Shaping a nanobody against a Streptomyces PadR regulator

The target is a PadR family transcriptional regulator from Streptomyces. Its site spans helices and loops, with a hydrophobic patch alongside polar and charged side chains.

Target sequence: MSLNAPQGPEGPDTAPAAAPLPRLGWRTQSVLYVLLNDPTREVWPYWVDKRAKPRSDSAPILKRLAQAGWLTVRRETGERNARVLYRLTEAGEALAREAVQRPVKWPDNVAHHRPSS

Starting binder, a 125-residue nanobody: QVQLVESGGGLVQPGGSLRLSCAASGFDFSRKAMNWVRQPPGKGLEWVSDIGAFFDRTTYADSVEGRFTIIRDNDKKMVYLQMTSLKTEDTAVYYCARGAPPYDPDEDLSDLEYEGQGTQVTVSS

In silico complex, binder last:
């Protein structure tokens, strides 16, 4: 029985498989909708904040998604305004597509922002 | 190789209708946000509408909301712009472009990815 041993870092070009999030709230869903609208794009927290509805502070959410393996992360080098850049992994995109369909309660005053089924 | 081919433009009278088409090839169409952007005579680019890659989420410029409808068909790799209640101000060359649009109108429309020659729409009495 494999004891929840993670994929090791020794694999060439392999990152650990994306893991489910421990908690999924409506703000995380809001950020995931932004990412899924153009899923091959690198994004940064300010770029996501402006597009989230309602507008939000996405930096902690993006960091948590990256820690779960849903996003790659890199820092711009040689730039005056070095940004933290995120991009959906293939596994993260699949998990994000599932996560946005889960029945999470959005507060009444922002529920009109949720993309409808 | 990426291709975007716009078509369906023409001359119409004010109040008329027209449907533009954009045929896409050479990329994973179902994973890209798509846009219509127009260039009125002697003016710069003006964003018109987008449709998202996953949920077909649509947004529209205020000047066209309620009159234009953007549609995507992933099976045919097509984007359409159904235009109704056309006005002389809608006269422009219309382009389709790949990528998520900026929500800030000052952000650079040149970051969208254009490949086609556009299609001319002329609204004139």

Numbering runs sequentially along each chain, without an antibody scheme. The structures and outcomes here are computed rather than measured, so read every effect on binding as a prediction.

At the start, binder Phe54 and Phe55 rest on the hydrophobic patch. Binder Arg31, Lys32, Asp104 and Glu107 form salt bridges with target Glu93, Asp38, Lys50 and Arg51, respectively. Each mutant is built on, and compared with, the current lead: the best design so far.

1. Problem: Does Phe55Leu improve predicted recognition of the target? Solution: Yes, modeled recognition improves. Binder Phe55 lies against target Tyr33 and Val100, whereas leucine only grazes Tyr33, and binder Asp104 loses its salt bridge to target Lys50. These losses don't explain the gain. The mutant becomes the current lead.

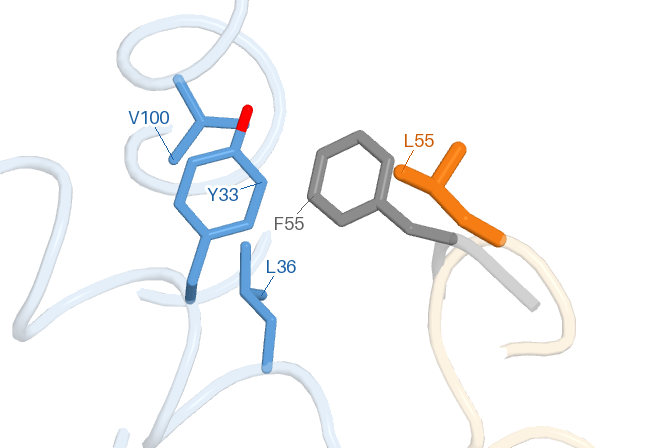
Phe55Leu, with the old side chain gray, the new one orange, and target Tyr33, Leu36 and Val100 blue. These views use one predicted model apiece and draw its polar contacts as dashes; the discussion ignores those that don't recur across predictions.

2. Problem: Does predicted binding rise after Tyr103Pro? Solution: Yes, it is predicted to rise. Proline keeps tyrosine's contacts with target Lys50 and Arg51, although binder Glu107 loses its salt bridge to Arg51. Proline restricts the backbone, so it may steady this binder loop. The change carries forward.

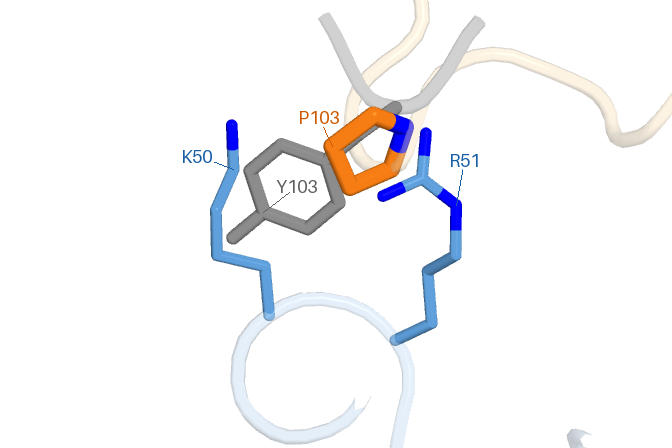
Tyr103Pro beside target Lys50 and Arg51.

3. Problem: If we introduce Ala53Tyr + Ala100Asn, what happens to binding? Solution: Predicted binding decreases sharply. In the current lead, binder Ala53 makes a backbone-to-backbone hydrogen bond with target Asn37, while binder Ala100 nestles against target Asp38 and Trp47. The mutant cannot be placed reliably on the target. Crowding is plausible, but neither change can be singled out.

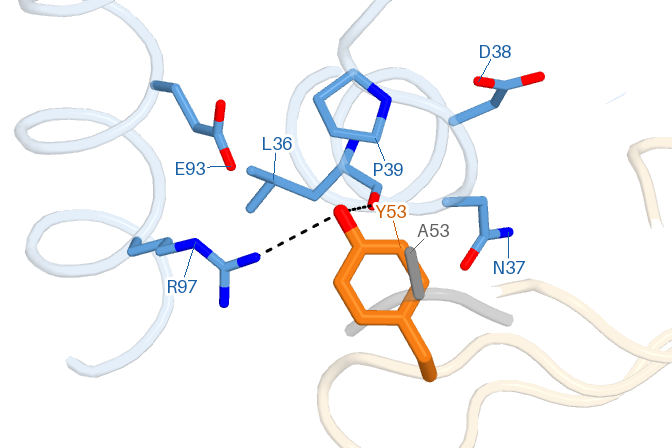
Ala53Tyr near target Leu36, Asn37, Asp38 and Pro39.

4. Problem: How does Leu55Phe look for binding? Solution: Poor; computed binding deteriorates. Leucine skims target Tyr33, Pro115 and Ser117, while the restored phenylalanine leans on target Gln101 and Pro115. Closer contact again fails to help, suggesting that a bulky ring fits awkwardly here. Leucine stays.

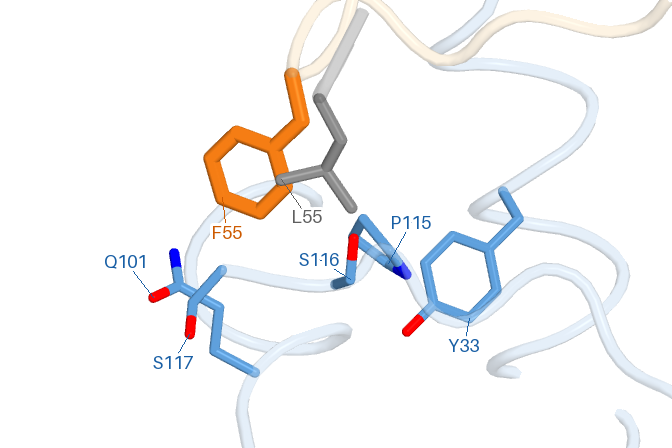
Leu55Phe with target Tyr33, Gln101, Pro115 and Ser117.

5. Problem: How does Ala53Ser change binding? Solution: It severely erodes predicted binding. Serine hydrogen-bonds to the backbone of target Leu36, but gives up alanine's backbone bond to target Asn37 and contact with Pro39. Even one added hydroxyl seems to disturb the fit, so alanine stays.

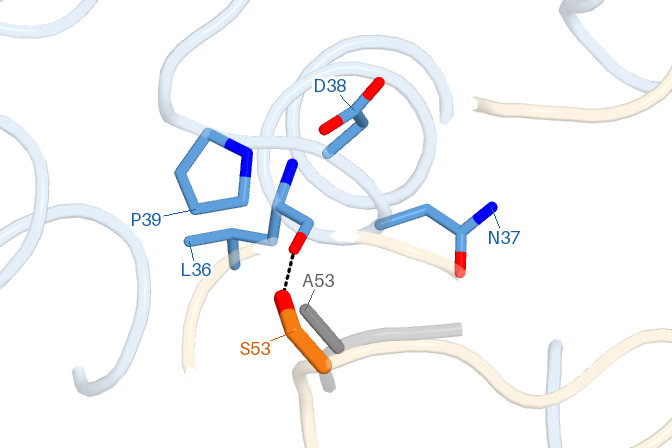
Ala53Ser beside target Leu36, Asn37 and Pro39.

6. Problem: Does Gly99Tyr + Asp111Gln improve predicted recognition? Solution: No, modeled recognition worsens greatly. Binder Tyr99 reaches target Arg41, where glycine only brushed target Asp38, and neutral Gln111 forfeits the binder's salt bridge to target Arg51. The nanobody shifts, and its Lys32 and Ala100 lose their bonds to Asp38. Added bulk, lost charge or both could be responsible.

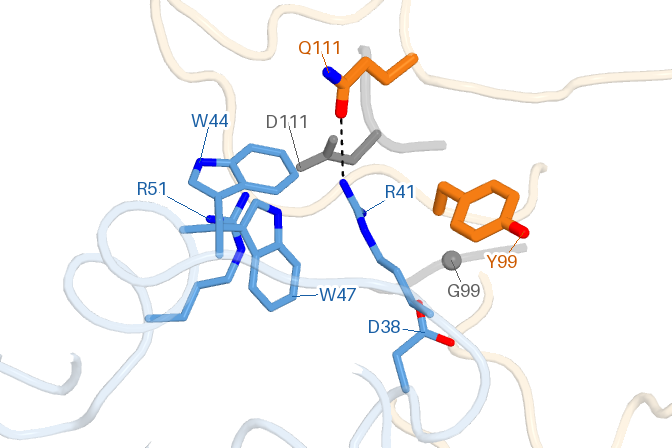
Gly99Tyr + Asp111Gln among target Asp38, Arg41, Trp44 and Arg51.

7. Problem: Does predicted binding rise after Asp50His + Asp111Glu? Solution: Yes, it rises in the model. Binder His50 hydrogen-bonds to target Asn37, which aspartate scarcely reached. Binder Glu111, longer but still acidic, trades a salt bridge with target Arg51 for one with Arg41 and hydrogen-bonds to target Trp47. Either change could contribute, and both join the current lead.

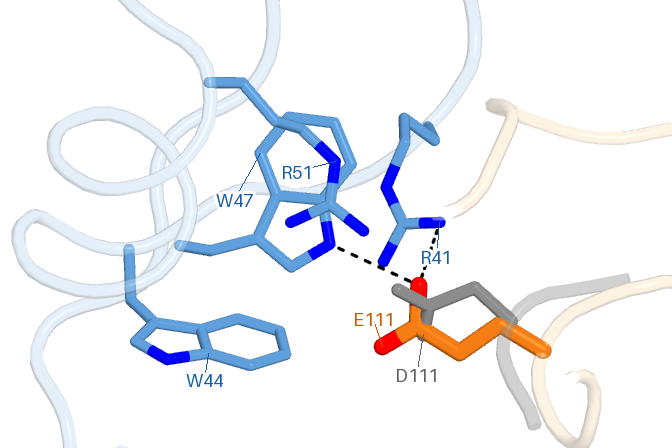
Asp111Glu with target Arg41, Trp47 and Arg51.

8. Problem: If we introduce Ala53Tyr alone, what happens to binding? Solution: Expected binding drops steeply. Tyrosine contacts target Leu36 and Pro39 and hydrogen-bonds to target Glu93, but the backbone bond to target Asn37 disappears. Binder His50 also loses Asn37, though binder Arg57 picks it up, and binder Ala33 loses target Asp38. The ring probably wedges these surfaces apart.

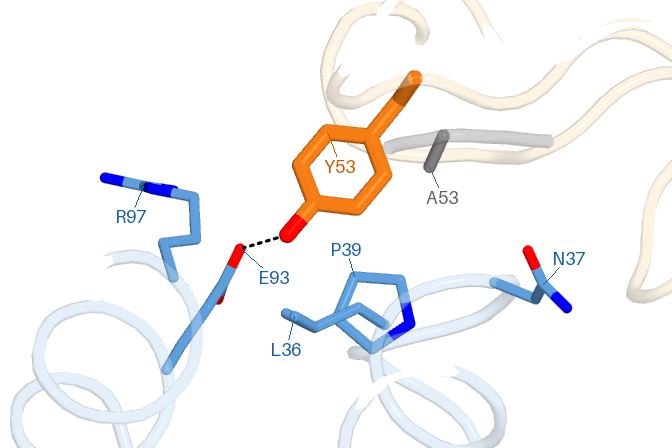
Ala53Tyr with target Leu36, Asn37, Pro39 and Glu93.

9. Problem: How does Ala53Leu look for binding? Solution: Very poor; predicted binding deteriorates badly. No trustworthy arrangement of the complex emerges, so the new contacts are unknown. Since nonpolar leucine fares as poorly as serine and tyrosine, space beside target Asn37 and Pro39 is the likely constraint.

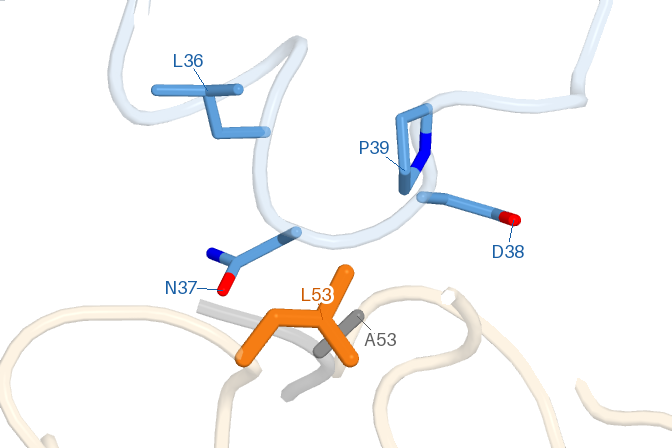
Ala53Leu near target Leu36, Asn37, Asp38 and Pro39.

10. Problem: Briefly, how does Glu111Asp change binding? Solution: It leaves predicted binding about as is. Aspartate keeps the bonds to target Arg41 and Trp47 and adds a salt bridge to target Arg51, while binder Ala100 loses its packing against target Asp38. Either acid appears to serve, pointing to binder His50 as the source of mutant 7's gain. The current lead keeps glutamate.

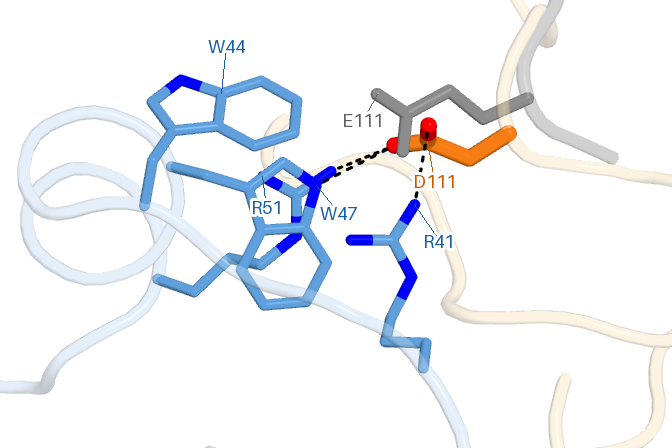
Glu111Asp among target Arg41, Trp47 and Arg51.

11. Problem: Does Phe54Ile improve predicted recognition? Solution: No, modeled recognition is far worse. Binder Phe54 spans target Tyr33, Leu36, Arg97 and Val100. Isoleucine keeps Leu36 and Arg97 and adds target Pro39, but misses Tyr33 and Val100. Binder Leu55 settles against Tyr33, apparently without making up for the broad, flat ring.

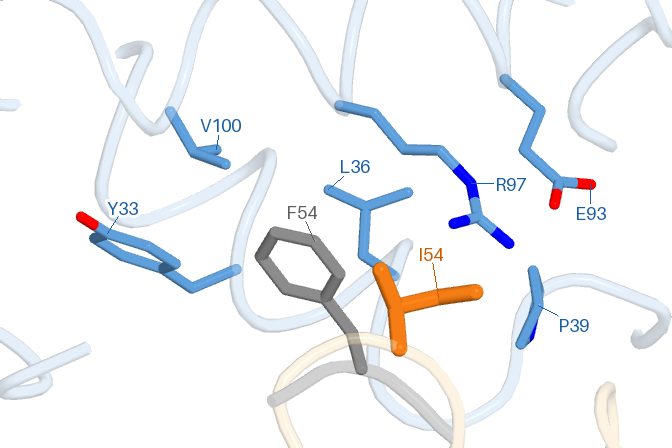
Phe54Ile with target Tyr33, Leu36, Pro39, Arg97 and Val100.

12. Problem: Does predicted binding rise after Phe54Glu? Solution: No, it is predicted to fall sharply. Glutamate touches target Leu36 and gains a backbone hydrogen bond there, but loses target Tyr33, Arg97 and Val100. A charged group is costly to strip of water and probably suits this greasy patch poorly.

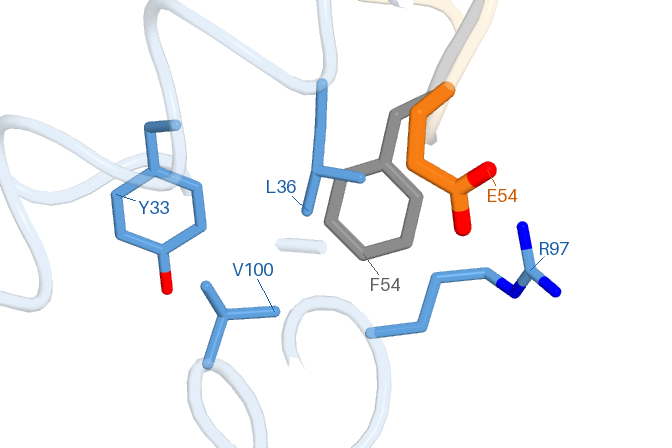
Phe54Glu beside target Tyr33, Leu36, Arg97 and Val100.

13. Problem: If we introduce Pro101Ser + Glu111Arg, what happens to binding? Solution: Computed binding decreases greatly. Binder Ser101 preserves proline's backbone hydrogen bond to target Arg51. Binder Arg111 loses the bonds to target Arg41 and Trp47 and lands near target Arg83, while binder Ala53 slips off target Pro39. Charge repulsion is plausible, though a looser loop without proline could also matter.

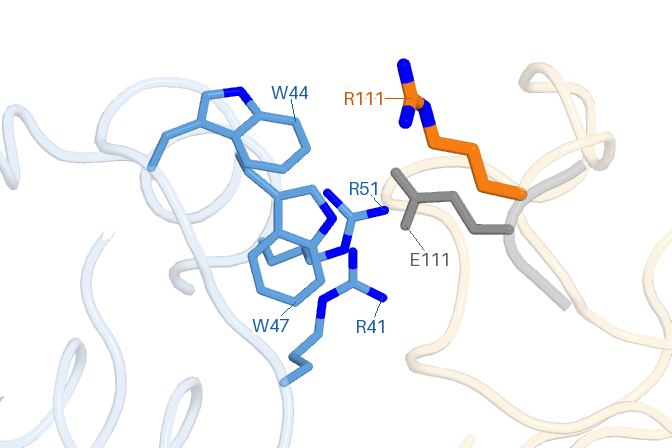
Glu111Arg with target Arg41, Trp44, Trp47 and Arg51.

14. Problem: How does Leu55Trp look for binding? Solution: Poor; expected binding deteriorates. Tryptophan presses against target Gln101 and Arg114, replacing leucine's glancing contacts with target Tyr33, Pro115 and Ser116. As with phenylalanine, accommodating a large ring may cost more than its contacts return.

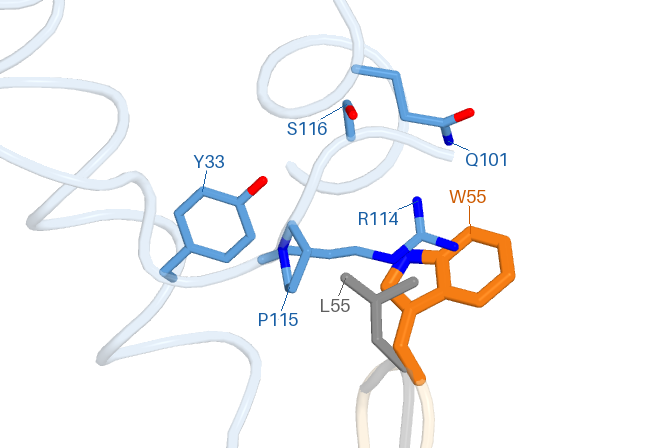
Leu55Trp near target Tyr33, Gln101, Arg114 and Pro115.

15. Problem: In short, how does Phe54Val change binding? Solution: It heavily erodes predicted binding. Valine holds target Leu36 and Arg97 but loses Tyr33 and Val100, and binder Leu55 again moves onto Tyr33. Like isoleucine, this branched side chain seems too short to cover the patch.

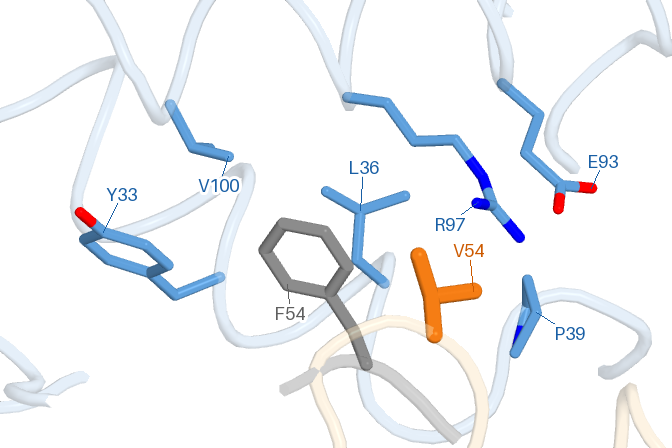
Phe54Val with target Tyr33, Leu36, Arg97 and Val100.

16. Problem: Does Phe54Trp improve predicted recognition? Solution: No, modeled recognition worsens, though less than with the other replacements here. Tryptophan retains target Leu36, Arg97 and Val100, losing only Tyr33. An aromatic face seems valuable, with phenylalanine the closer match in shape.

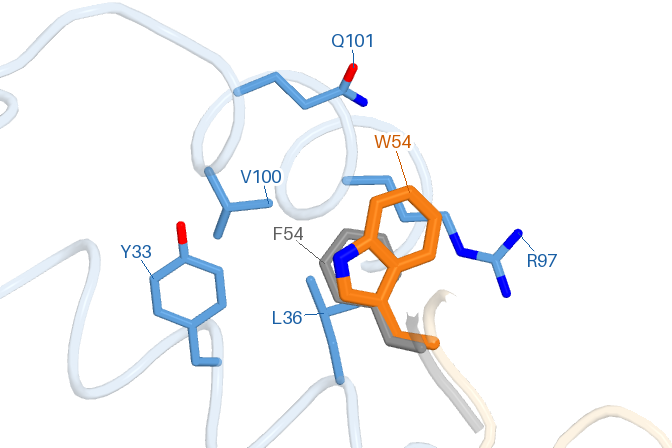
Phe54Trp among target Tyr33, Leu36, Arg97 and Val100.

17. Problem: Does predicted binding rise after Ala100Trp? Solution: No, it falls in the model. Tryptophan keeps target Trp47 and spreads over target Val34, Asn37 and Arg51, but loses alanine's packing and backbone hydrogen bond with target Asp38. Binder Pro101 also loses its backbone bond to Arg51. The bulk probably displaces the loop, and alanine stays.

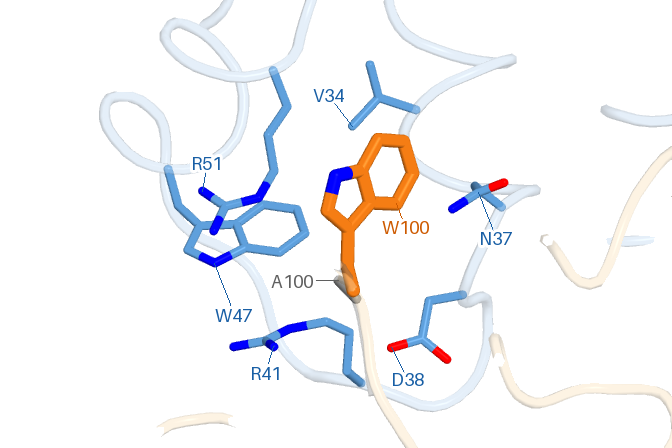
Ala100Trp with target Val34, Asn37, Asp38, Trp47 and Arg51.

The best design overall is mutant 7, carrying Asp50His + Phe55Leu + Tyr103Pro + Asp111Glu. It is predicted to bind far better than the start, and its interface is modeled with confidence.

Final sequence: QVQLVESGGGLVQPGGSLRLSCAASGFDFSRKAMNWVRQPPGKGLEWVSHIGAFLDRTTYADSVEGRFTIIRDNDKKMVYLQMTSLKTEDTAVYYCARGAPPPDPDEDLSELEYEGQGTQVTVSS

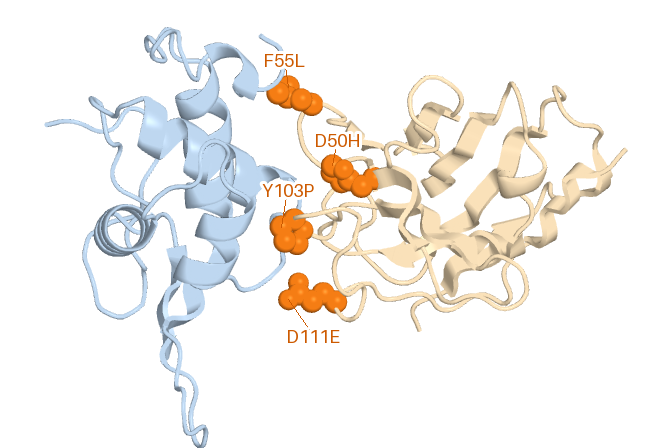
The whole final complex, with the target pale blue, the binder pale orange and side chains that differ from the start as orange spheres.

So what does this target want? The predictions favor a close fit around target Asn37 and Asp38. Binder His50 and the Ala53 backbone hydrogen-bond to the asparagine, while binder Lys32 and the backbones of Ala33 and Ala100 engage the aspartate. Small alanines at binder positions 53 and 100 seem to permit that approach. Next door, the models prefer phenylalanine at binder position 54, covering target Tyr33, Leu36, Arg97 and Val100, with leucine at 55.

Along the target's positively charged stretch, the predictions favor binder Pro103 against target Lys50 and Arg51, and either acid at binder position 111 facing target Arg41 and Trp47. Salt bridges from binder Glu107 to target Lys50 and binder Arg31 to target Glu93 are also present, though neither position is varied here.

In the binder, the predictions argue against anything larger than alanine at 53, short branched or acidic side chains at 54, aromatic rings at 55 and tryptophan at 54 or 100. Removing the negative charge at 111 also looks risky, although that evidence comes only from paired changes.